The target was a bifunctional RNase H/acid phosphatase from the Microgenomates group, and the sequence used may represent a single domain of it.

Target sequence: MSTLTIHTDGGSRGNPGPAACAAVFLNPDREVVYSTSRYLGHTTNNEAEYRGVILALETILADLNKYSEFSSLQFVLDSELVVFQLTGRYKIKNTNLQQLATTTHQLIRQINKPTSFTHVKRHLNTLPDELLNQELDRH

Starting binder, an 89-residue helical miniprotein: HFTKKERKAMADDTFESFANRAKDADAEDIVTMFFSQLFFLLDDLGITVDKDAIKEEYVEELKAIVKNFVKTGNSDGLKKLFDYIVDSV

Predicted starting complex, target first:
Amino acid sequence: MSTLTIHTDGGSRGNPGPAACAAVFLNPDREVVYSTSRYLGHTTNNEAEYRGVILALETILADLNKYSEFSSLQFVLDSELVVFQLTGRYKIKNTNLQQLATTTHQLIRQINKPTSFTHVKRHLNTLPDELLNQELDRH
Amino acid sequence: HFTKKERKAMADDTFESFANRAKDADAEDIVTMFFSQLFFLLDDLGITVDKDAIKEEYVEELKAIVKNFVKTGNSDGLKKLFDYIVDSV
């Protein structure tokens, strides 16, 4: 039984503003096995955070054989809002965020692996933060 | 072990992140998020507090401030309370 740990982040320069997201995939030995980032155009900080999770899920779904050795997924974010909205502890009042949460859950169902979300302090989530800022700097 | 300048910079950064996220949160969840982010900051500063005592002391004032934030989008009252608590511990 092995867990793929996925650190995600998203952010904007301004809120709303130019935005990007990123995902970093770690194996149980905490080695990076994949990383990716995406420019999002003009969006809010919270939408960018959700897009980081979706980017990771889309990546896994597009190459299920590559990740078949992992029996479960653990997402790690520094956004309390996104973690608790996805796990049902917080309400989702924003219609755009409701749609993103629905998409997230649909992708999780398609992948069909046990999936958890963990909220951590910002300084424990620096890898995707560095990638998303590099993505923003290119645009 | 942080200087006054470092402590203020960490508090300002933490609050800005919270406020950006709080724009899309329900009022009750903003109250929860406020304390969660306050306690993350205090932990990072090495300050041990009685979390239940702080919540009990400030929750009613915070609820009133959150109502105004939800109506207006103005986070000044939240920032003022956040900084007050940080300075008082």
């Amino acid at each position: 039984m092995s867990t793929l740990t996925i650190h995600t982040d998203g952010g904007s320069r301004g809120n709303p503003g130019p935005a990007a997201c990123a995902a970093v995939f770690l194996n149980p030995d905490r080695e990076v096995v994949y990383s990716t980032s995406r420019y999002l155009g003009h969006t809010t900080n919270n939408e960018a955070e959700y897009r980081g999770v979706i980017l990771a899920l889309e990546t896994i779904l597009a190459d299920l054989n590559k990740y078949s050795e992992f029996s479960s997924l653990q997402f790690v974010l520094d956004s309390e809002l996104v973690v608790f909205q996805l796990t049902g502890r917080y309400k989702i009042k924003n219609t755009n965020l409701q749609q993103l949460a629905t998409t997230t859950h649909q992708l999780i169902r398609q992948i069909n692996k046990p999936t958890s979300f963990t909220h951590v302090k910002r300084h424990l989530n620096t890898l995707p933060d560095e990638l998303l800022n590099q993505e923003l700097d290119r645009h | 072990h942080f200087t006054k300048k470092e402590r203020k910079a960490m508090a300002d950064d933490t609050f800005e992140s919270f406020a950006n996220r709080a724009k899309d949160a329900d009022a009750e969840d903003i109250v929860t998020m406020f304390f969660s982010q306050l306690f993350f900051l205090l932990d990072d500063l090495g300050i041990t507090v009685d979390k239940d005592a702080i919540k009990e002391e400030y929750v009613e004032e915070l609820k009133a401030i959150v109502k105004n934030f939800v109506k207006t989008g103005n986070s000044d009252g939240l920032k003022k309370l956040f900084d007050y608590i940080v300075d008082s511990v």

The site on the target combined an acidic group (Glu49, Asp78, Glu80), several asparagines (Asn15, Asn45, Asn46, Asn94) and the nonpolar surfaces of Leu81, Tyr90 and Leu97. It also took in two basic loops, one bearing Lys91 and Lys93 and the other Lys121 and Arg122. The binder faced it with its first two helices and the loop between them. All structures and binding effects described here were computed, and none was measured. Each variant was built from and compared with the reference, the best binder up to that point.

The first variant combined p.Asp13Ala and p.Asp26Gln, and its predicted effect was strongly negative. Binder Asp13, in helix 1, had formed a salt bridge with target Arg122, whereas alanine made no lasting contact. In the binder's loop, Gln26 lay against target Lys91 and Lys93 but lacked the aspartate's salt bridge to Lys91. Removing negative charge opposite both basic loops was a plausible cause, although the two changes could not be weighed separately.

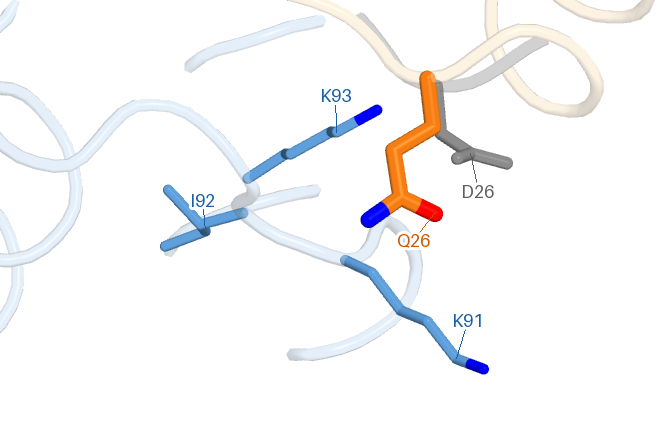
The p.Asp26Gln change beside target Lys91, Ile92 and Lys93, with the old side chain in gray, the new one in orange and target residues in blue. These views use one predicted model apiece and draw its polar contacts as dashes; a bond that most other predictions lack is treated as absent in the text.

With p.Asn20Leu and p.Asp29Tyr, predicted affinity decreased sharply. Binder Asn20 had only grazed target Asn15 and Asn46, while Asp29, in helix 2, had rested on target Tyr90 and hydrogen-bonded to the backbone of Lys91. The variant could not be placed reliably on the target, so its contacts were unknown. A bulky tyrosine may have been unable to reproduce the aspartate's close approach to the backbone.

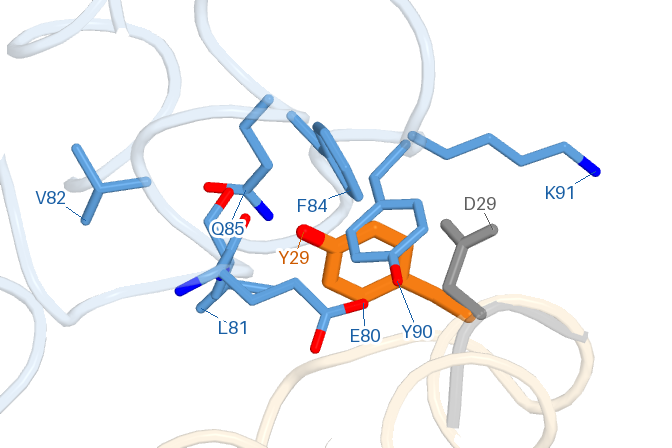
The p.Asp29Tyr change, overlaid on the reference pose, near target Leu81, Gln85, Tyr90 and Lys91.

The variant carrying p.Lys23Gln and p.Ser36Thr was predicted to bind better. Binder Lys23 had sat at the fringe of target Asn15 and Lys93, and Gln23 stayed marginally in touch with Asn15 alone. In helix 2, Ser36 had hydrogen-bonded to target Glu80, while Thr36 packed against it. Binder Glu28 also gained a salt bridge to target Lys91. Less positive charge near the lysine loop, threonine's extra methyl group or both may have helped. This variant became the reference.

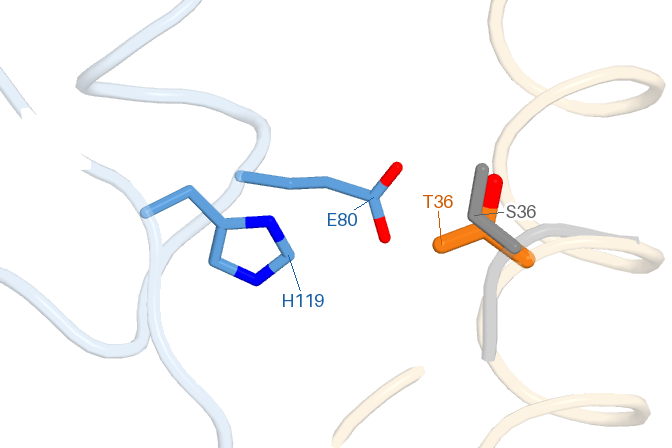
The p.Ser36Thr change with target Glu80 and His119.

Next came p.Asp13Gln with p.Asp44Trp, which was computed to be highly unfavorable. Binder Gln13 still touched target Arg122, but without a salt bridge. In helix 2, Trp44 lay against target His123 and gave up the aspartate's pairing with Lys121. As in the first variant, neutral contacts appeared to be a poor substitute for complementary charges.

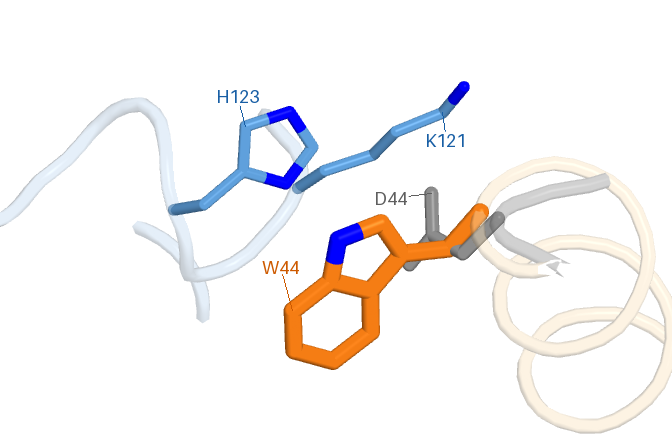
The p.Asp44Trp change with target Lys121 and His123.

Together, p.Asn20Ala and p.Asp29Glu were predicted to destabilize the complex greatly. Binder position 20 shifted its contact from target Asn15 to Asn45. Glu29 stayed on target Tyr90 but lost the hydrogen bond to the Lys91 backbone, and binder Asp26 and Glu28 lost their salt bridges to that lysine. Since the charge was conserved, glutamate's extra length may have disturbed the arrangement, though a contribution from Ala20 was not excluded.

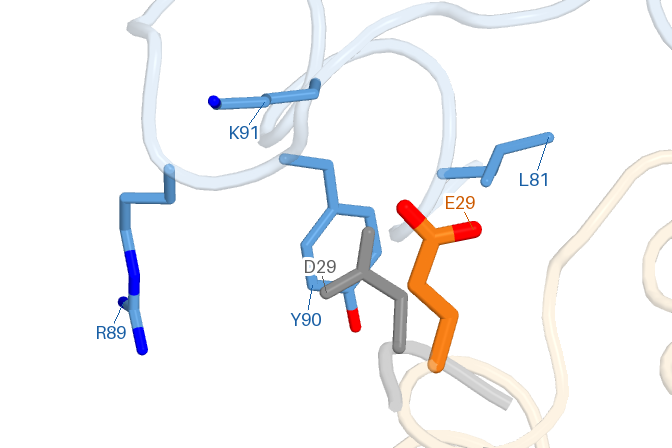
The p.Asp29Glu change among target Leu81, Arg89, Tyr90 and Lys91.

A variant with p.Arg21Asn, p.Ala25Leu and p.Asp43Glu was predicted to bind much worse. Binder Arg21 had reached from helix 1 to form salt bridges with target Glu49 and Asp78, along with hydrogen bonds to Asn46 and the Asp78 backbone. The shorter, neutral Asn21 touched only target Leu81. Binder Leu25 added nonpolar contact with target Leu81 and Tyr90, and Glu43 kept the salt bridge to target Lys121. Loss of the arginine's network was the likeliest explanation.

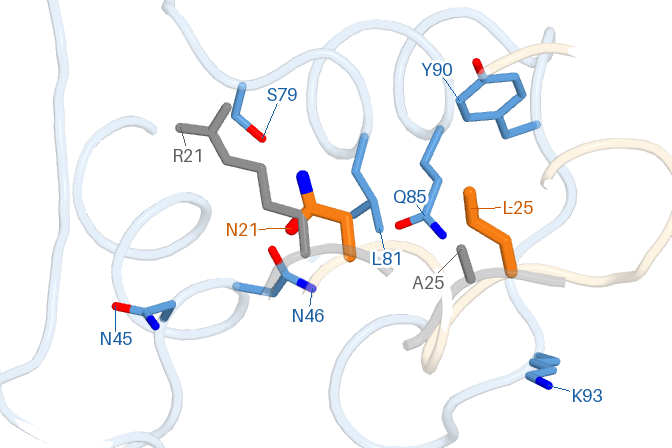
The p.Arg21Asn and p.Ala25Leu changes near target Asn46, Ser79, Leu81, Tyr90 and Lys93.

For p.Asn20His with p.Phe40Leu, the predicted effect was negative. Binder Asn20 had rested against target Asn15, whereas histidine only skimmed Asn15, Asn45 and Asn46. In helix 2, Phe40 had lain against target His119 and Lys121, which leucine scarcely reached. A flat aromatic ring offers a broad surface to a histidine and to the hydrocarbon stem of a lysine, but looser contact at either binder position could have accounted for the decline.

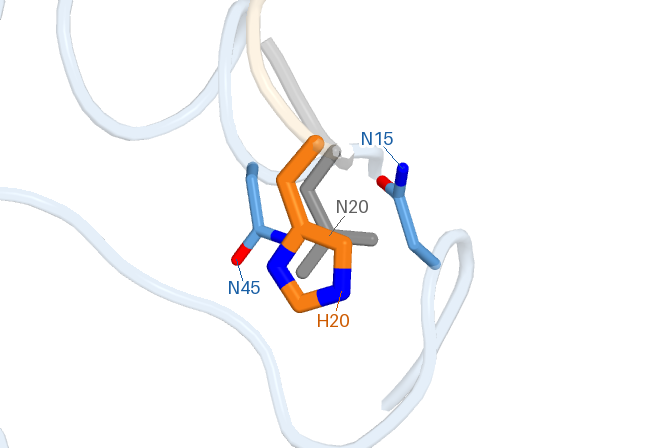
The p.Asn20His change with target Asn15 and Asn45.

Introducing p.Arg21Tyr and p.Gln37Lys caused a large decrease in predicted affinity. In the reference, binder Arg21 paired with target Glu49 and Asp78, and Gln37 hydrogen-bonded to target Glu80. No dependable model of the new complex emerged. A lysine might in principle have suited Glu80, but tyrosine had no positive charge to offer the arginine's acidic partners, which may have been the greater cost.

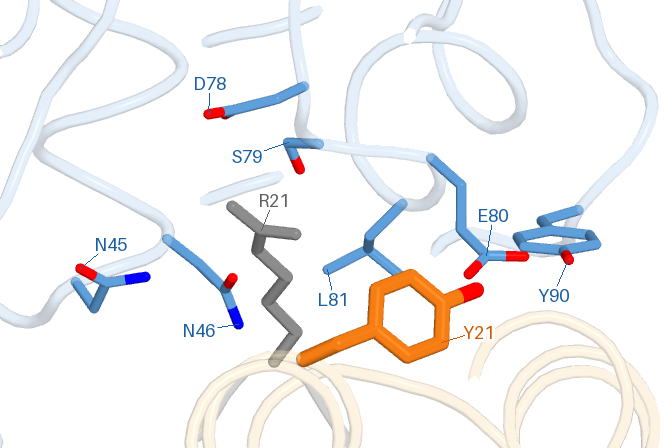
The p.Arg21Tyr change, overlaid on the reference pose, near target Asn46, Asp78, Glu80 and Leu81.

The pair p.Ser17Arg and p.Asp43Glu left predicted affinity essentially unchanged. Binder Ser17, in helix 1, had hardly reached target Arg122. Arginine made fuller contact but brought like charges together, and these effects may have offset each other. Binder Glu43 preserved the salt bridge to target Lys121. The reference stayed as it was.

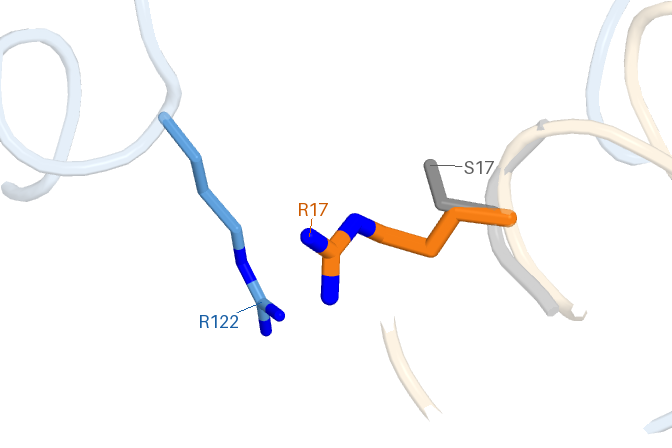
The p.Ser17Arg change beside target Arg122.

When p.Ser17Arg was combined with p.Asn20Thr, the result was computed to be favorable. Binder Arg17 again lay against target Arg122, and binder Asp13 lost its salt bridge to that residue. Thr20 contacted target Asn45, where Asn20 had contacted Asn15. Comparison with the preceding variant pointed to the compact, branched threonine as the useful change, although it was never tested alone. Both changes were carried into the new reference.

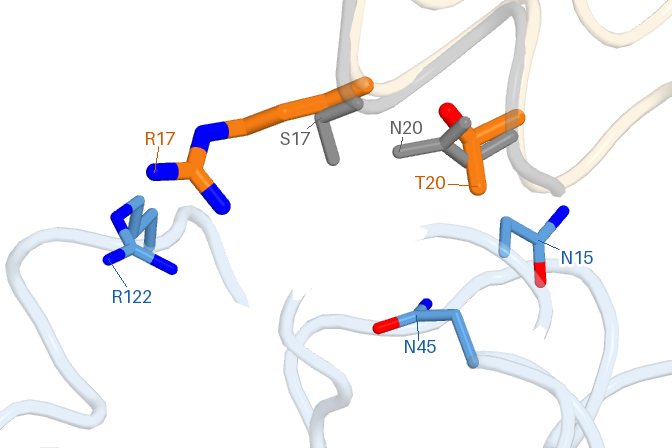
The p.Asn20Thr and p.Ser17Arg changes with target Asn15, Asn45 and Arg122.

The changes p.Asp29Gln and p.Asp52Glu were predicted to destabilize the complex. Binder position 52, in helix 3, had no persistent target contact in either form. Gln29 retained both the contact with target Tyr90 and the hydrogen bond to the Lys91 backbone, but its neighbors loosened. Binder Asp26 no longer packed against Lys91, Glu28 lost its salt bridge there, and Thr32 came away from Tyr90. This again suggested that a longer side chain at position 29 unsettled the surrounding contacts.

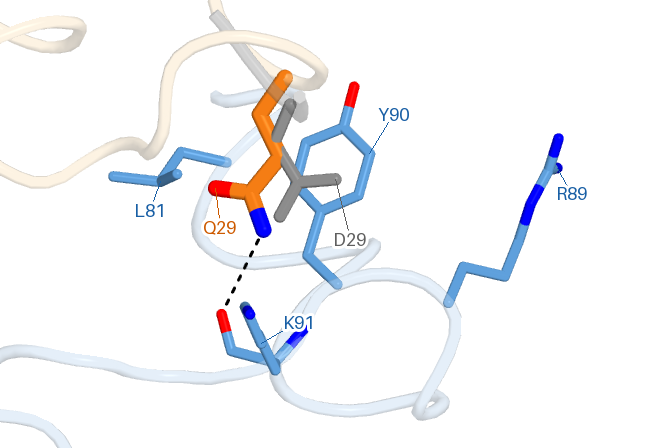
The p.Asp29Gln change among target Leu81, Arg89, Tyr90 and Lys91.

With p.Asp24Glu and p.Thr36Ile, the binder was predicted to bind far worse. Its Asp24, in helix 1, had hydrogen-bonded to target Asn46 and Asn94 and touched Leu97, while its Thr36 had sat against target Glu80. The variant's placement was too uncertain to assign contacts. Lengthening the aspartate could have spoiled the hydrogen-bond geometry, and isoleucine removed a hydroxyl group next to a target carboxylate.

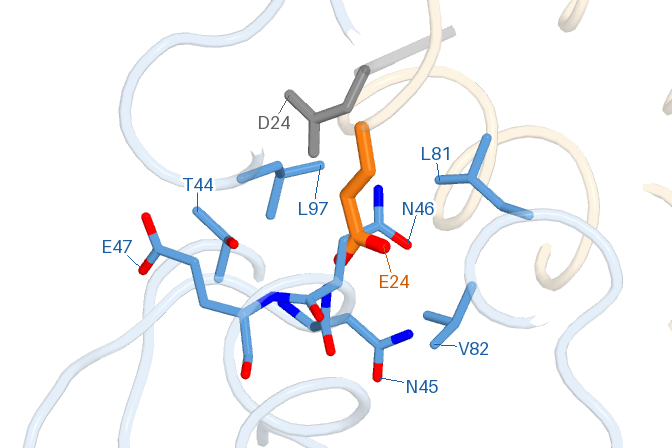
The p.Asp24Glu change, overlaid on the reference pose, near target Asn45, Asn46, Leu81 and Leu97.

The combination of p.Asp26Asn and p.Met33Leu was computed to be strongly unfavorable. Binder Asp26 had leaned on target Lys91, and Met33, in helix 2, had nestled among target Glu80, Leu81 and Tyr90. This variant also lacked a trustworthy bound model. Branched leucine may have fitted that spot less well than flexible methionine, and asparagine removed a negative charge beside the lysine loop.

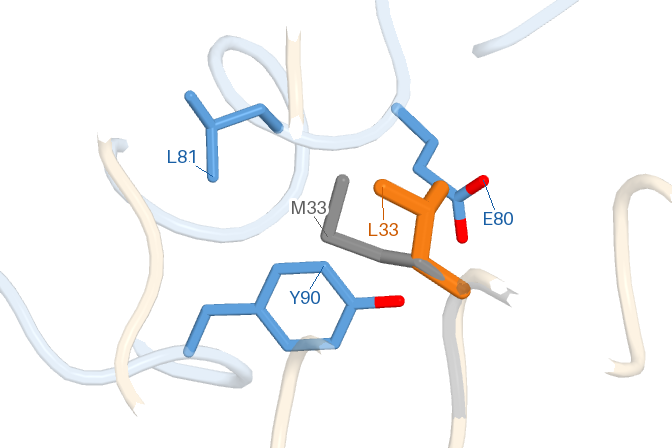
The p.Met33Leu change, overlaid on the reference pose, with target Glu80, Leu81 and Tyr90.

After p.Arg17Phe, p.Thr32Asn and p.Tyr84Lys were introduced, predicted affinity increased. Binder Phe17 lay against target Asp78 and Arg122 without the former charge repulsion, and binder Asp13 regained its salt bridge to Arg122. Asn32 kept the contact with target Tyr90, and position 84, in helix 4, had no steady contact before or after. Binder Thr36 gained a hydrogen bond to target Glu80, while Arg21 let go of target Asp78 and Ser79 and settled against Asn46. Phenylalanine offered the most direct explanation, though its share was not isolated. All three changes entered the reference.

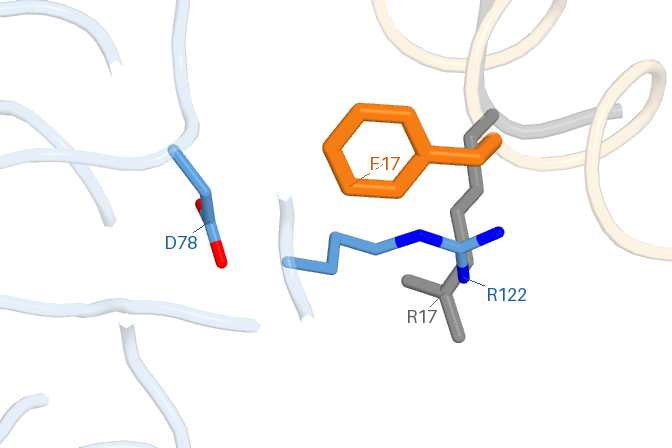
The p.Arg17Phe change with target Asp78 and Arg122.

The variant with p.Thr14Ile, p.Asp26Ser and p.Met33Leu had a strongly negative predicted effect. Binder Thr14 had only brushed target Arg122, but Asp26 now formed salt bridges with target Lys91 and Lys93 in the reference, and Met33 still met target Glu80, Leu81 and Tyr90. The new contacts could not be modelled with confidence. Leucine at 33 had again been paired with loss of the charge at 26, so either could have been responsible.

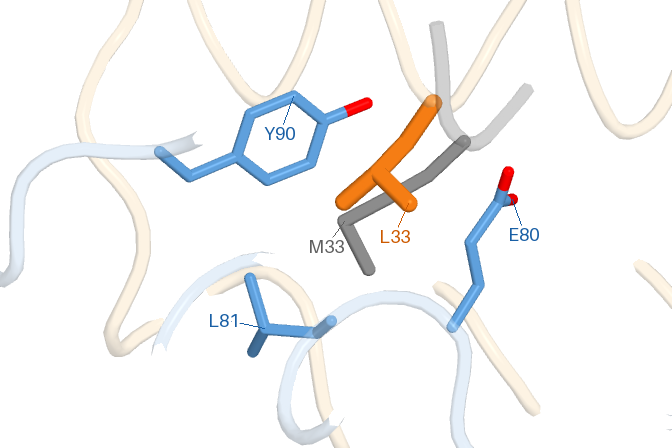
The p.Met33Leu change with target Glu80, Leu81 and Tyr90.

Combining p.Arg21Tyr, p.Asp29Glu and p.Phe40Asn was predicted to destabilize the complex severely. Binder Tyr21 touched target Leu81 in place of the arginine's interactions with Asn45, Asn46 and Glu49. Asn40 kept contact with target Lys121 but not His119. Glu29 held its backbone hydrogen bond this time, yet binder Glu28 again lost its salt bridge to target Lys91. The cost may have been spread across all three positions.

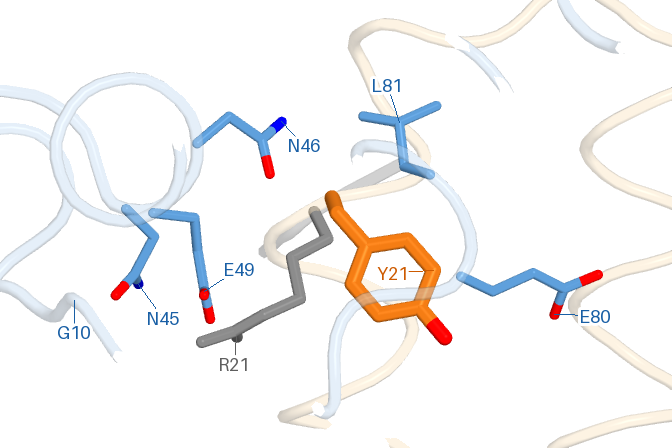
The p.Arg21Tyr change near target Asn45, Asn46, Glu49 and Leu81.

With p.Met33Phe and p.Phe40Trp, predicted affinity decreased. Binder Phe33 stayed against target Glu80 and made a backbone hydrogen bond to Tyr90, but lost methionine's packing with Leu81 and Tyr90. Trp40 kept contact with target His119 and Lys121 and added Val120. The contacts made position 33 the likelier source of the loss, without establishing that tryptophan was harmless.

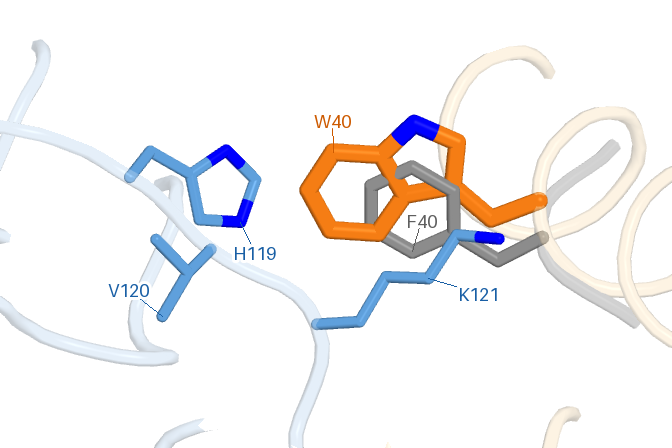
The p.Phe40Trp change with target His119, Val120 and Lys121.

The best design overall differed from the start by p.Ser17Phe, p.Asn20Thr, p.Lys23Gln, p.Thr32Asn, p.Ser36Thr and p.Tyr84Lys. It was predicted to bind far better than the starting binder, and its interface was modelled with confidence.

Final sequence: HFTKKERKAMADDTFEFFATRAQDADAEDIVNMFFTQLFFLLDDLGITVDKDAIKEEYVEELKAIVKNFVKTGNSDGLKKLFDKIVDSV

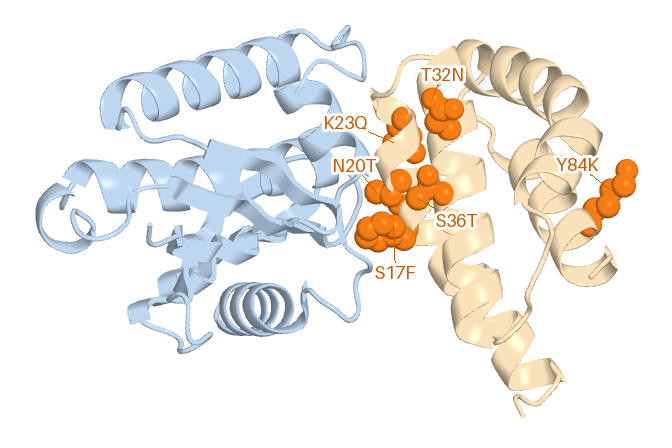
The whole final complex, with the target in pale blue, the binder in pale orange and side chains that differ from the start as orange spheres.

Because changes were always made in groups, the preferences at single positions remained inferences. The predictions favored acidic binder residues facing the target's basic loops: Asp13 opposite Arg122, Asp26 and Glu28 at the loop bearing Lys91 and Lys93, and Asp43 and Asp44 opposite Lys121. They also favored binder Arg21 reaching target Glu49, and short aspartates at 24 and 29 for hydrogen bonds to target Asn46, Asn94 and the Lys91 backbone. For packing, they preferred a flexible methionine at 33 against target Leu81 and Tyr90, with phenylalanines at 17 against target Arg122 and at 40 against target His119 and Lys121. Neutral polar side chains suited binder positions 20, 23, 32 and 36. The predictions argued against neutralizing the acids at 13, 26 or 44, replacing Arg21, lengthening the side chains at 24 or 29, putting leucine or phenylalanine at 33, and shrinking the side chain at 40.